Nanobody side chains at a strand surface of a DUF1653 domain-containing protein

A binder to this site on the DUF1653 domain-containing protein had to cover nonpolar side chains while accommodating the polar groups beside them. The target's strands presented Leu41, Leu63, Tyr81 and Val82 among Glu38, His40 and His43, which are costly to strip of water unless they find new partners.

Target sequence: MLHPVNQPVDLEAVFPARAPYPRPTGFRWQGRRYRVEEVHLVHERREGATRLLLYSVTADGALIQLLYDSSRARWYLDGVYVEEG

Starting nanobody (VHH): QVQLVESGGGLVQAGGSLRLSCAASGSISSISITGWYRQAPGKQRELVAAINSDGATSYGDFVKGRFTISRGNAKNTVYLQMNSLSVEDTAVYYCAAKYVDSGGRVEVYWGQGTQVTVSS

A model of the two together, with the target as the first chain:
Amino acid sequence: MLHPVNQPVDLEAVFPARAPYPRPTGFRWQGRRYRVEEVHLVHERREGATRLLLYSVTADGALIQLLYDSSRARWYLDGVYVEEG
Amino acid sequence: QVQLVESGGGLVQAGGSLRLSCAASGSISSISITGWYRQAPGKQRELVAAINSDGATSYGDFVKGRFTISRGNAKNTVYLQMNSLSVEDTAVYYCAAKYVDSGGRVEVYWGQGTQVTVSS
Repeated sequence: MLHPVNQPVDLEAVFPARAPYPRPTGFRWQGRRYRVEEVHLVHERREGATRLLLYSVTADGALIQLLYDSSRARWYLDGVYVEEG
Repeated sequence: QVQLVESGGGLVQAGGSLRLSCAASGSISSISITGWYRQAPGKQRELVAAINSDGATSYGDFVKGRFTISRGNAKNTVYLQMNSLSVEDTAVYYCAAKYVDSGGRVEVYWGQGTQVTVSS
């Protein structure tokens, strides 16, 4: 179950010359740095003219969804997956 | 625990199609992401397709629209429809389920794999 957070984060990413999207590598949230260990899924959502990319990642053992607003070049912690229960 | 069983692999001629299935049992309601991966001899395992609990999907660049991941109505089975197969698609295909345990940590479970062989 994805619990929403919707907070901007400082994020480190690689922008490969020959890939369709940036690859997040780490971010800071609430004073702590998280290392992105694996990107599992990237999908696109459009809000009007804005193209949003949503990344499901493992970061320091947690399953997290990151959001990239390509029009503003801004990254957000979109939500954190928690146990269904 | 989650157990995964892949099926649907086999021998097919180039240009043909196969449908792979990944049946999950155990704590299936907790699965957040299911993915298909493949590994050819001498190569690293690579992501083919993934689907999350909301139905969002993504694909490896080499797929180029030829494959489709989907979830069955009962949500315990994930499919990979593979069309326009070529010899380069020959590999063992694995499914993997990713879920979050009670400690908030991601767990990954792998199936045993199913062989896909594409003949020219």

Residues are numbered sequentially along each chain, not by an antibody scheme. All structures and binding outcomes were computed, and none was tested by experiment. In each round, replacements were made in the best design so far, called the reference, and the variant was compared with it.

1. The first round tested R105G + V106I in CDR3. Arg105 grazed target Asp60 and Gly61, while Val106 lay against target Thr58, Gly61 and Leu63 and shared a backbone hydrogen bond with that glycine. The pair was predicted to impair binding severely. No reliable pose emerged; glycine may have loosened the loop, but its effect could not be separated from that of isoleucine.

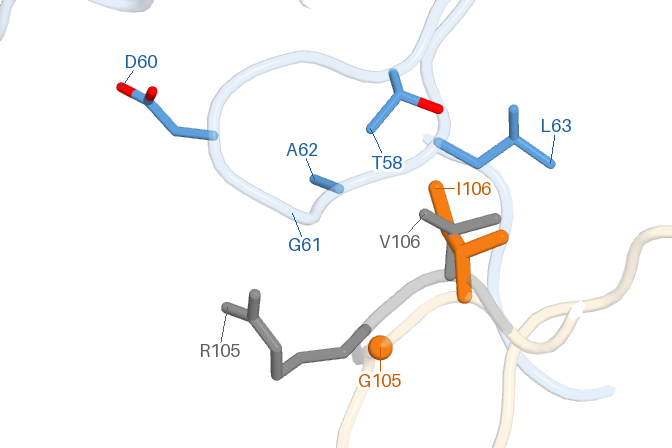
R105G + V106I near target Thr58, Gly61 and Leu63, with old side chains gray, new ones orange and target residues blue. Each close-up shows one of several predicted models, with close polar atoms joined by dashes; only those that persist from model to model count as bonds in the text.

2. S30H + N52L altered Ser30 in CDR1, which brushed target Glu84, and Asn52 in CDR2, which rested on target Leu41. Predicted binding was greatly impaired, and the variant could not be placed with confidence. Leucine might seem a natural partner for Leu41, but the polar amide of asparagine may have mattered.

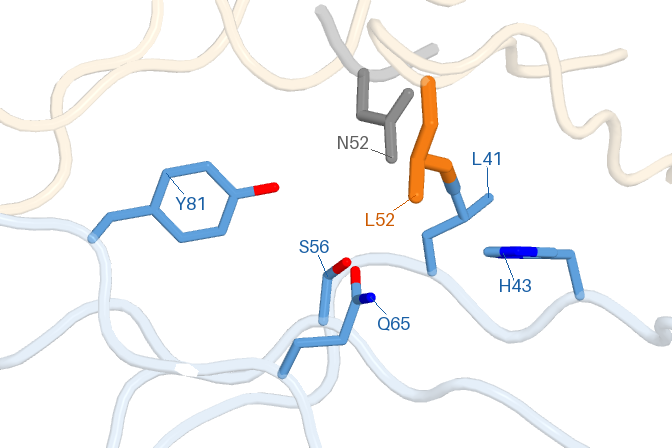
N52L beside target Leu41, His43 and Tyr81.

3. In A56D + V106F, the outgoing CDR2 alanine touched target His43, and the valine covered target Thr58, Gly61 and Leu63. This variant was predicted to improve binding and became the reference. Asp56 added a hydrogen bond to His43, while Phe106 kept the backbone bond to Gly61 and spread across target His40, Thr58 and Leu63. Elsewhere in the binder, framework Tyr37 gained a hydrogen bond to target Glu38, Lys98 lost its salt bridge to that residue, and Ile33 exchanged target His40 for Leu41. The carboxylate, the broad ring or both could have supplied the gain.

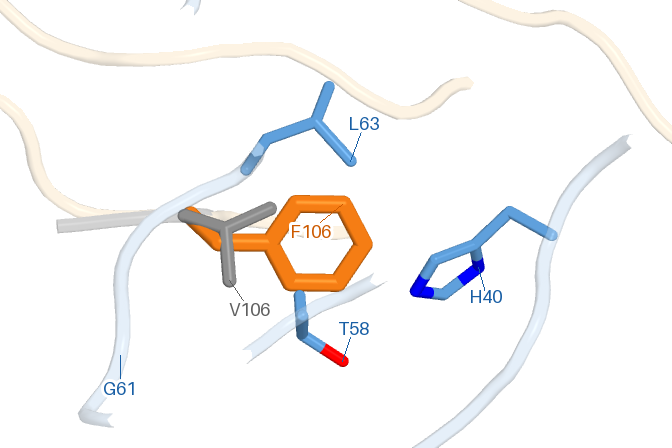
V106F among target His40, Thr58, Gly61 and Leu63.

4. The single replacement D101Y changed a CDR3 aspartate that only skimmed target Glu83. It was predicted to impair binding sharply. Tyr101 remained peripheral, but the interface shifted: the binder gained contacts with target Tyr81 and Glu83, while its Ile33, Tyr37 and Phe106 lost target Leu41, Glu38 and His40, respectively. Asp101 may therefore have supported the shape of the loop.

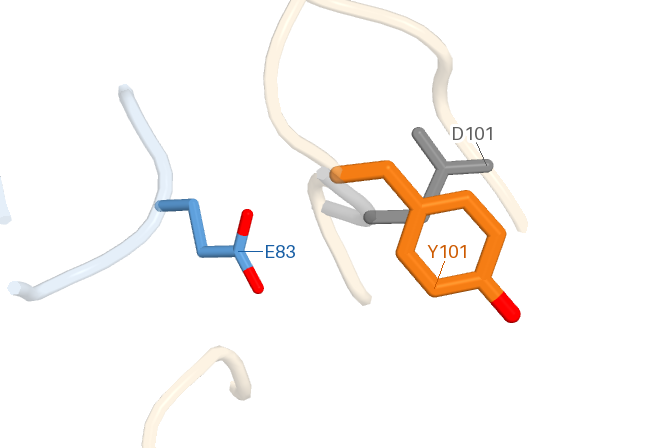
D101Y next to target Glu83.

5. I33Y + A50W put aromatic rings in place of CDR1 Ile33, which met target Leu41 and Leu63, and CDR2 Ala50, which also met Leu41. The prediction was a severe impairment of binding, with no dependable pose. Such large rings probably crowded the space around that leucine.

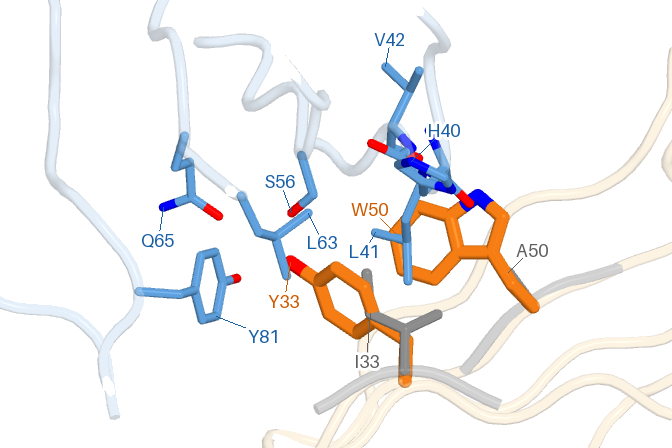
I33Y + A50W laid onto the reference pose, near target His40, Leu41 and Leu63.

6. S53T + S102D involved CDR2 Ser53, which had no lasting target contact, and CDR3 Ser102, at the fringe of target Glu83. Predicted binding was essentially unchanged, and the reference stood. Thr53 likewise found no partner. Asp102 brought a like charge near Glu83, perhaps tolerated because water screened the repulsion.

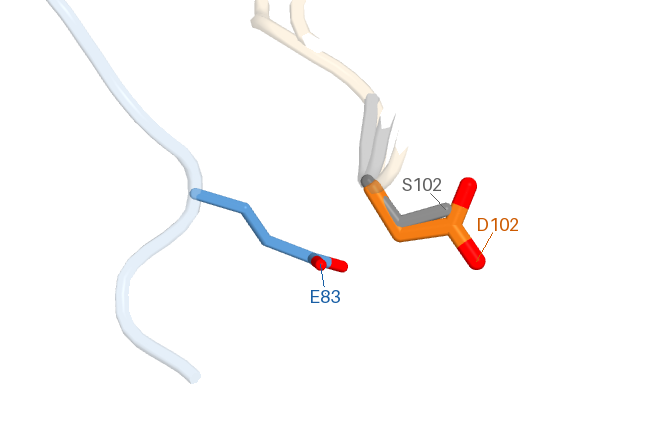
S102D beside target Glu83.

7. A50M + K98S replaced the alanine against target Leu41 and the CDR3 lysine that lay along target His40 and hydrogen-bonded to it. Together they were predicted to impair binding heavily, leaving the pose uncertain. Methionine may have been too bulky, or serine too short to reach the histidine.

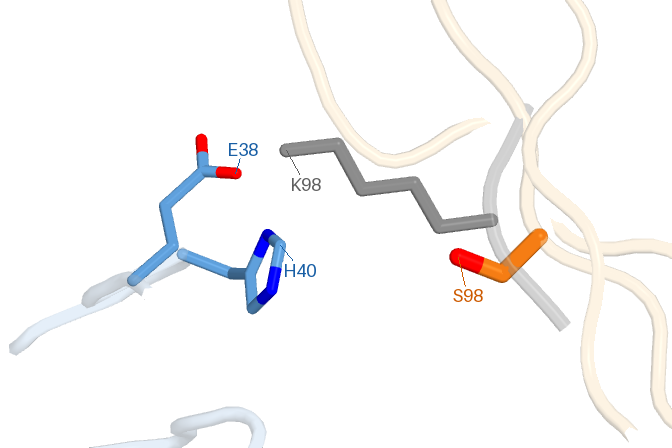
K98S laid onto the reference pose, with target Glu38 and His40.

8. Before D56Q + D101Y, Asp56 was hydrogen-bonded to target His43, and Asp101 scarcely reached target Glu83. Binding was predicted to be strongly impaired. Gln56 still touched His43 but lost the bond, and binder Ser102 gained a backbone hydrogen bond to Glu83. As in round 4, binder Ile33 and Tyr37 parted from target Leu41 and Glu38. Since D101Y had been damaging alone, the cost of glutamine remained unclear.

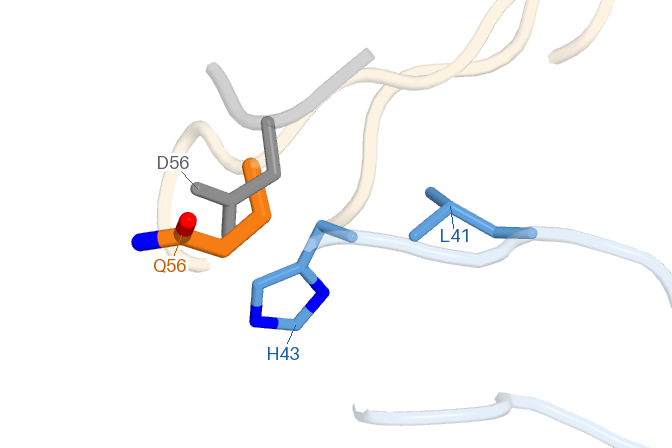
D56Q near target Leu41 and His43.

9. S32L + N52E changed CDR1 Ser32, which leaned on target Tyr81, and Asn52, against target Leu41. A large impairment of binding was predicted, and no trustworthy complex resulted. A charge beside the nonpolar Leu41 could have been costly, although binder Leu32 may also have fitted poorly.

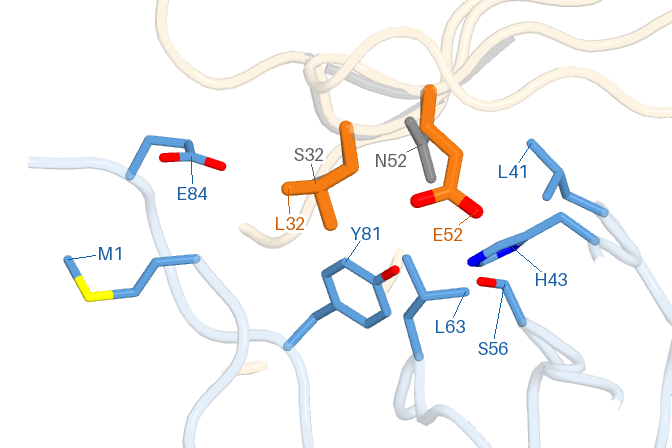
S32L + N52E laid onto the reference pose, near target Leu41, Leu63 and Tyr81.

10. With S30D + A50S, the positions tested were Ser30, lightly touching target Glu84, and Ala50, against target Leu41. The combination was predicted to impair binding greatly and gave no settled pose. Repulsion from Glu84 and an unpaired hydroxyl against the leucine were both plausible causes.

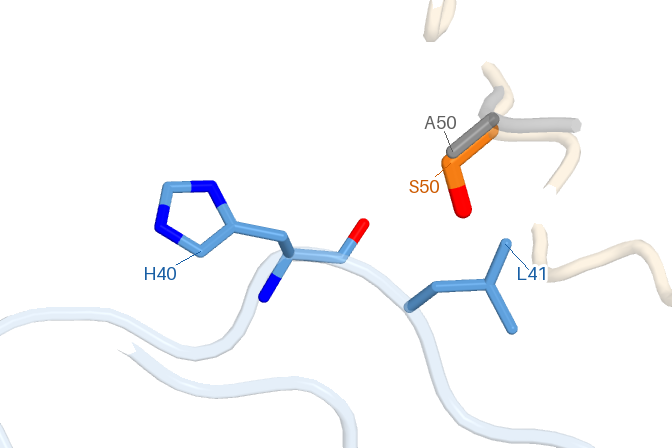
A50S laid onto the reference pose, beside target His40 and Leu41.

11. F106H exchanged the ring that covered target His40, Thr58 and Leu63, at the residue whose backbone bonded to target Gly61. This replacement alone was predicted to impair binding severely. Its contacts could not be assigned reliably, but histidine is smaller and more polar than phenylalanine. Because valine had also supported a pose, the patch seemed to need nonpolar character more than aromaticity.

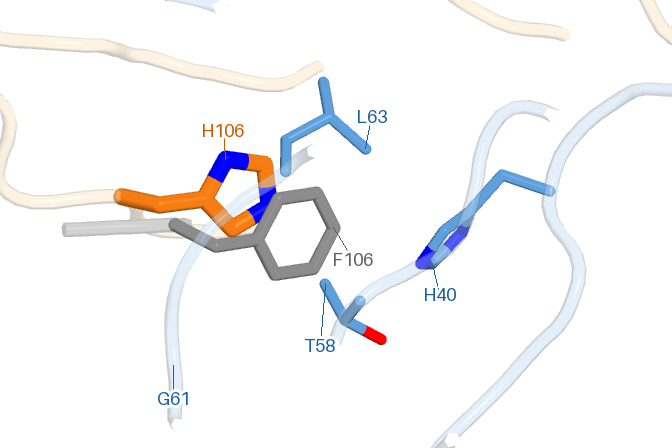
F106H laid onto the reference pose, among target His40, Thr58 and Leu63.

12. S29T + K98G altered CDR1 Ser29, marginally in contact with target Glu84, and Lys98, the hydrogen-bond partner of target His40. Modelled binding was heavily impaired, with no convincing pose. This round and round 7 both pointed to a role for the long lysine side chain, though neither isolated it.

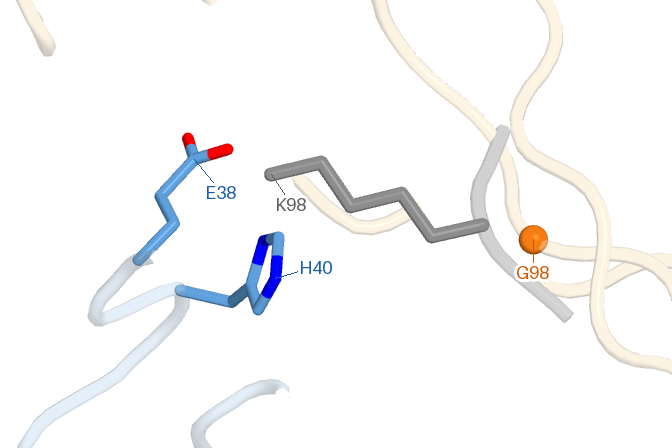
K98G laid onto the reference pose, with target Glu38 and His40.

13. S58G removed a CDR2 side chain from a residue that lay against target Leu41 and Val42 and hydrogen-bonded to the Val42 backbone. The replacement was predicted to improve binding and was carried into the new reference. Gly58 only grazed those residues and binder Ile33 lost Leu41, but binder Asp61 now met target Pro20. The local contacts did not explain the gain; glycine may have let the binder settle differently.

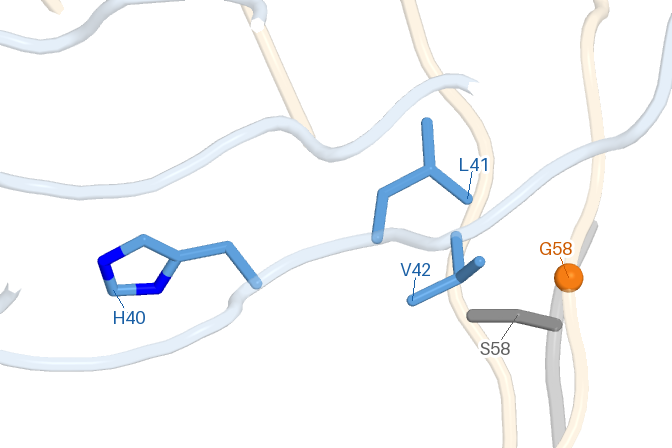
S58G beside target His40, Leu41 and Val42.

14. I33V shortened the isoleucine that rested on target Leu63. It was predicted to impair binding sharply. Val33 lost Leu63 and merely brushed target His40, and a restored salt bridge from binder Lys98 to target Glu38 did not compensate. The extra carbon of isoleucine apparently provided needed reach.

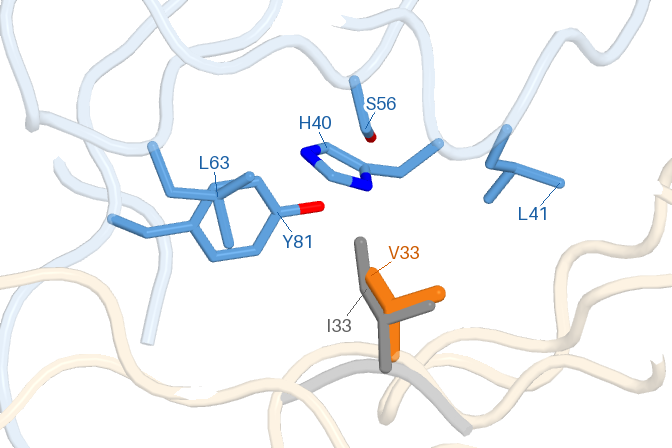
I33V near target His40, Leu41 and Leu63.

15. I33L + R105W replaced the same isoleucine on target Leu63, along with Arg105, which skimmed target Gly61. The pair was predicted to impair binding, though less than I33V had. Leu33 contacted target Leu41 and Leu63, and Trp105 lay against Gly61. These added contacts did not account for the decline, which may have reflected a poorer shape at either position.

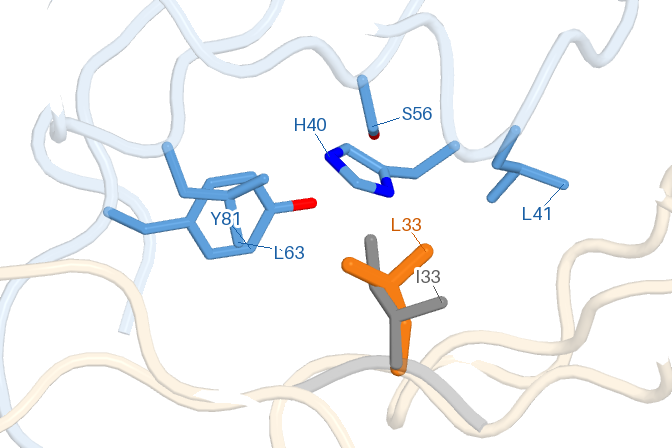
I33L near target Leu41, Leu63 and Tyr81.

16. S32I + E107K changed Ser32, which touched target Tyr81 and by now hydrogen-bonded to target Glu84, and CDR3 Glu107, which had no steady partner on the target. Binding was predicted to improve, and both replacements were kept. Ile32 gave up the hydrogen bond but spanned target Leu63 and Tyr81, while binder Ile33 lost Leu63. Better nonpolar cover was a likely reason, although Lys107, also without steady contact, could have helped through its charge.

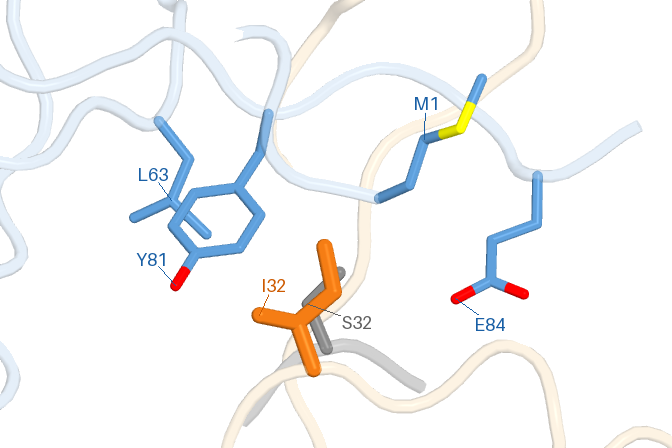
S32I beside target Leu63, Tyr81 and Glu84.

The best design overall carried S32I + A56D + S58G + V106F + E107K. It was predicted to bind far better than the starting nanobody, and its interface was modelled with confidence.

Final nanobody: QVQLVESGGGLVQAGGSLRLSCAASGSISSIIITGWYRQAPGKQRELVAAINSDGDTGYGDFVKGRFTISRGNAKNTVYLQMNSLSVEDTAVYYCAAKYVDSGGRFKVYWGQGTQVTVSS

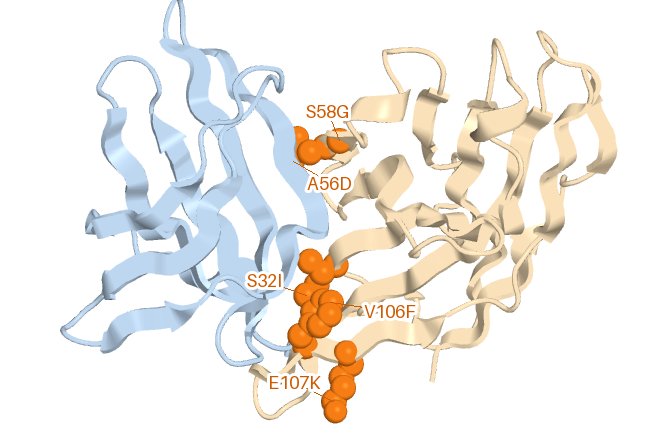
The whole final complex, with the target pale blue, the binder pale orange and side chains that differ from the start as orange spheres.

The predictions favored nonpolar cover around target Leu63 and Tyr81, supplied by binder Ile32, Val100 and Phe106, the last also bonded through its backbone to target Gly61. They paired the polar groups with hydrogen-bond partners: binder Tyr37 with target Glu38, binder Lys98 with target His40, and binder Asp56 with target His43. Around target Leu41 they favored compact binder residues, namely Ala50, Asn52 and Gly58.

The clearest things to avoid in the binder, each predicted from a single replacement, were valine for Ile33, tyrosine for Asp101 and histidine for Phe106. Paired replacements also argued, less conclusively, against bulk or polarity at position 50, leucine or glutamate at 52, and a short side chain at 98.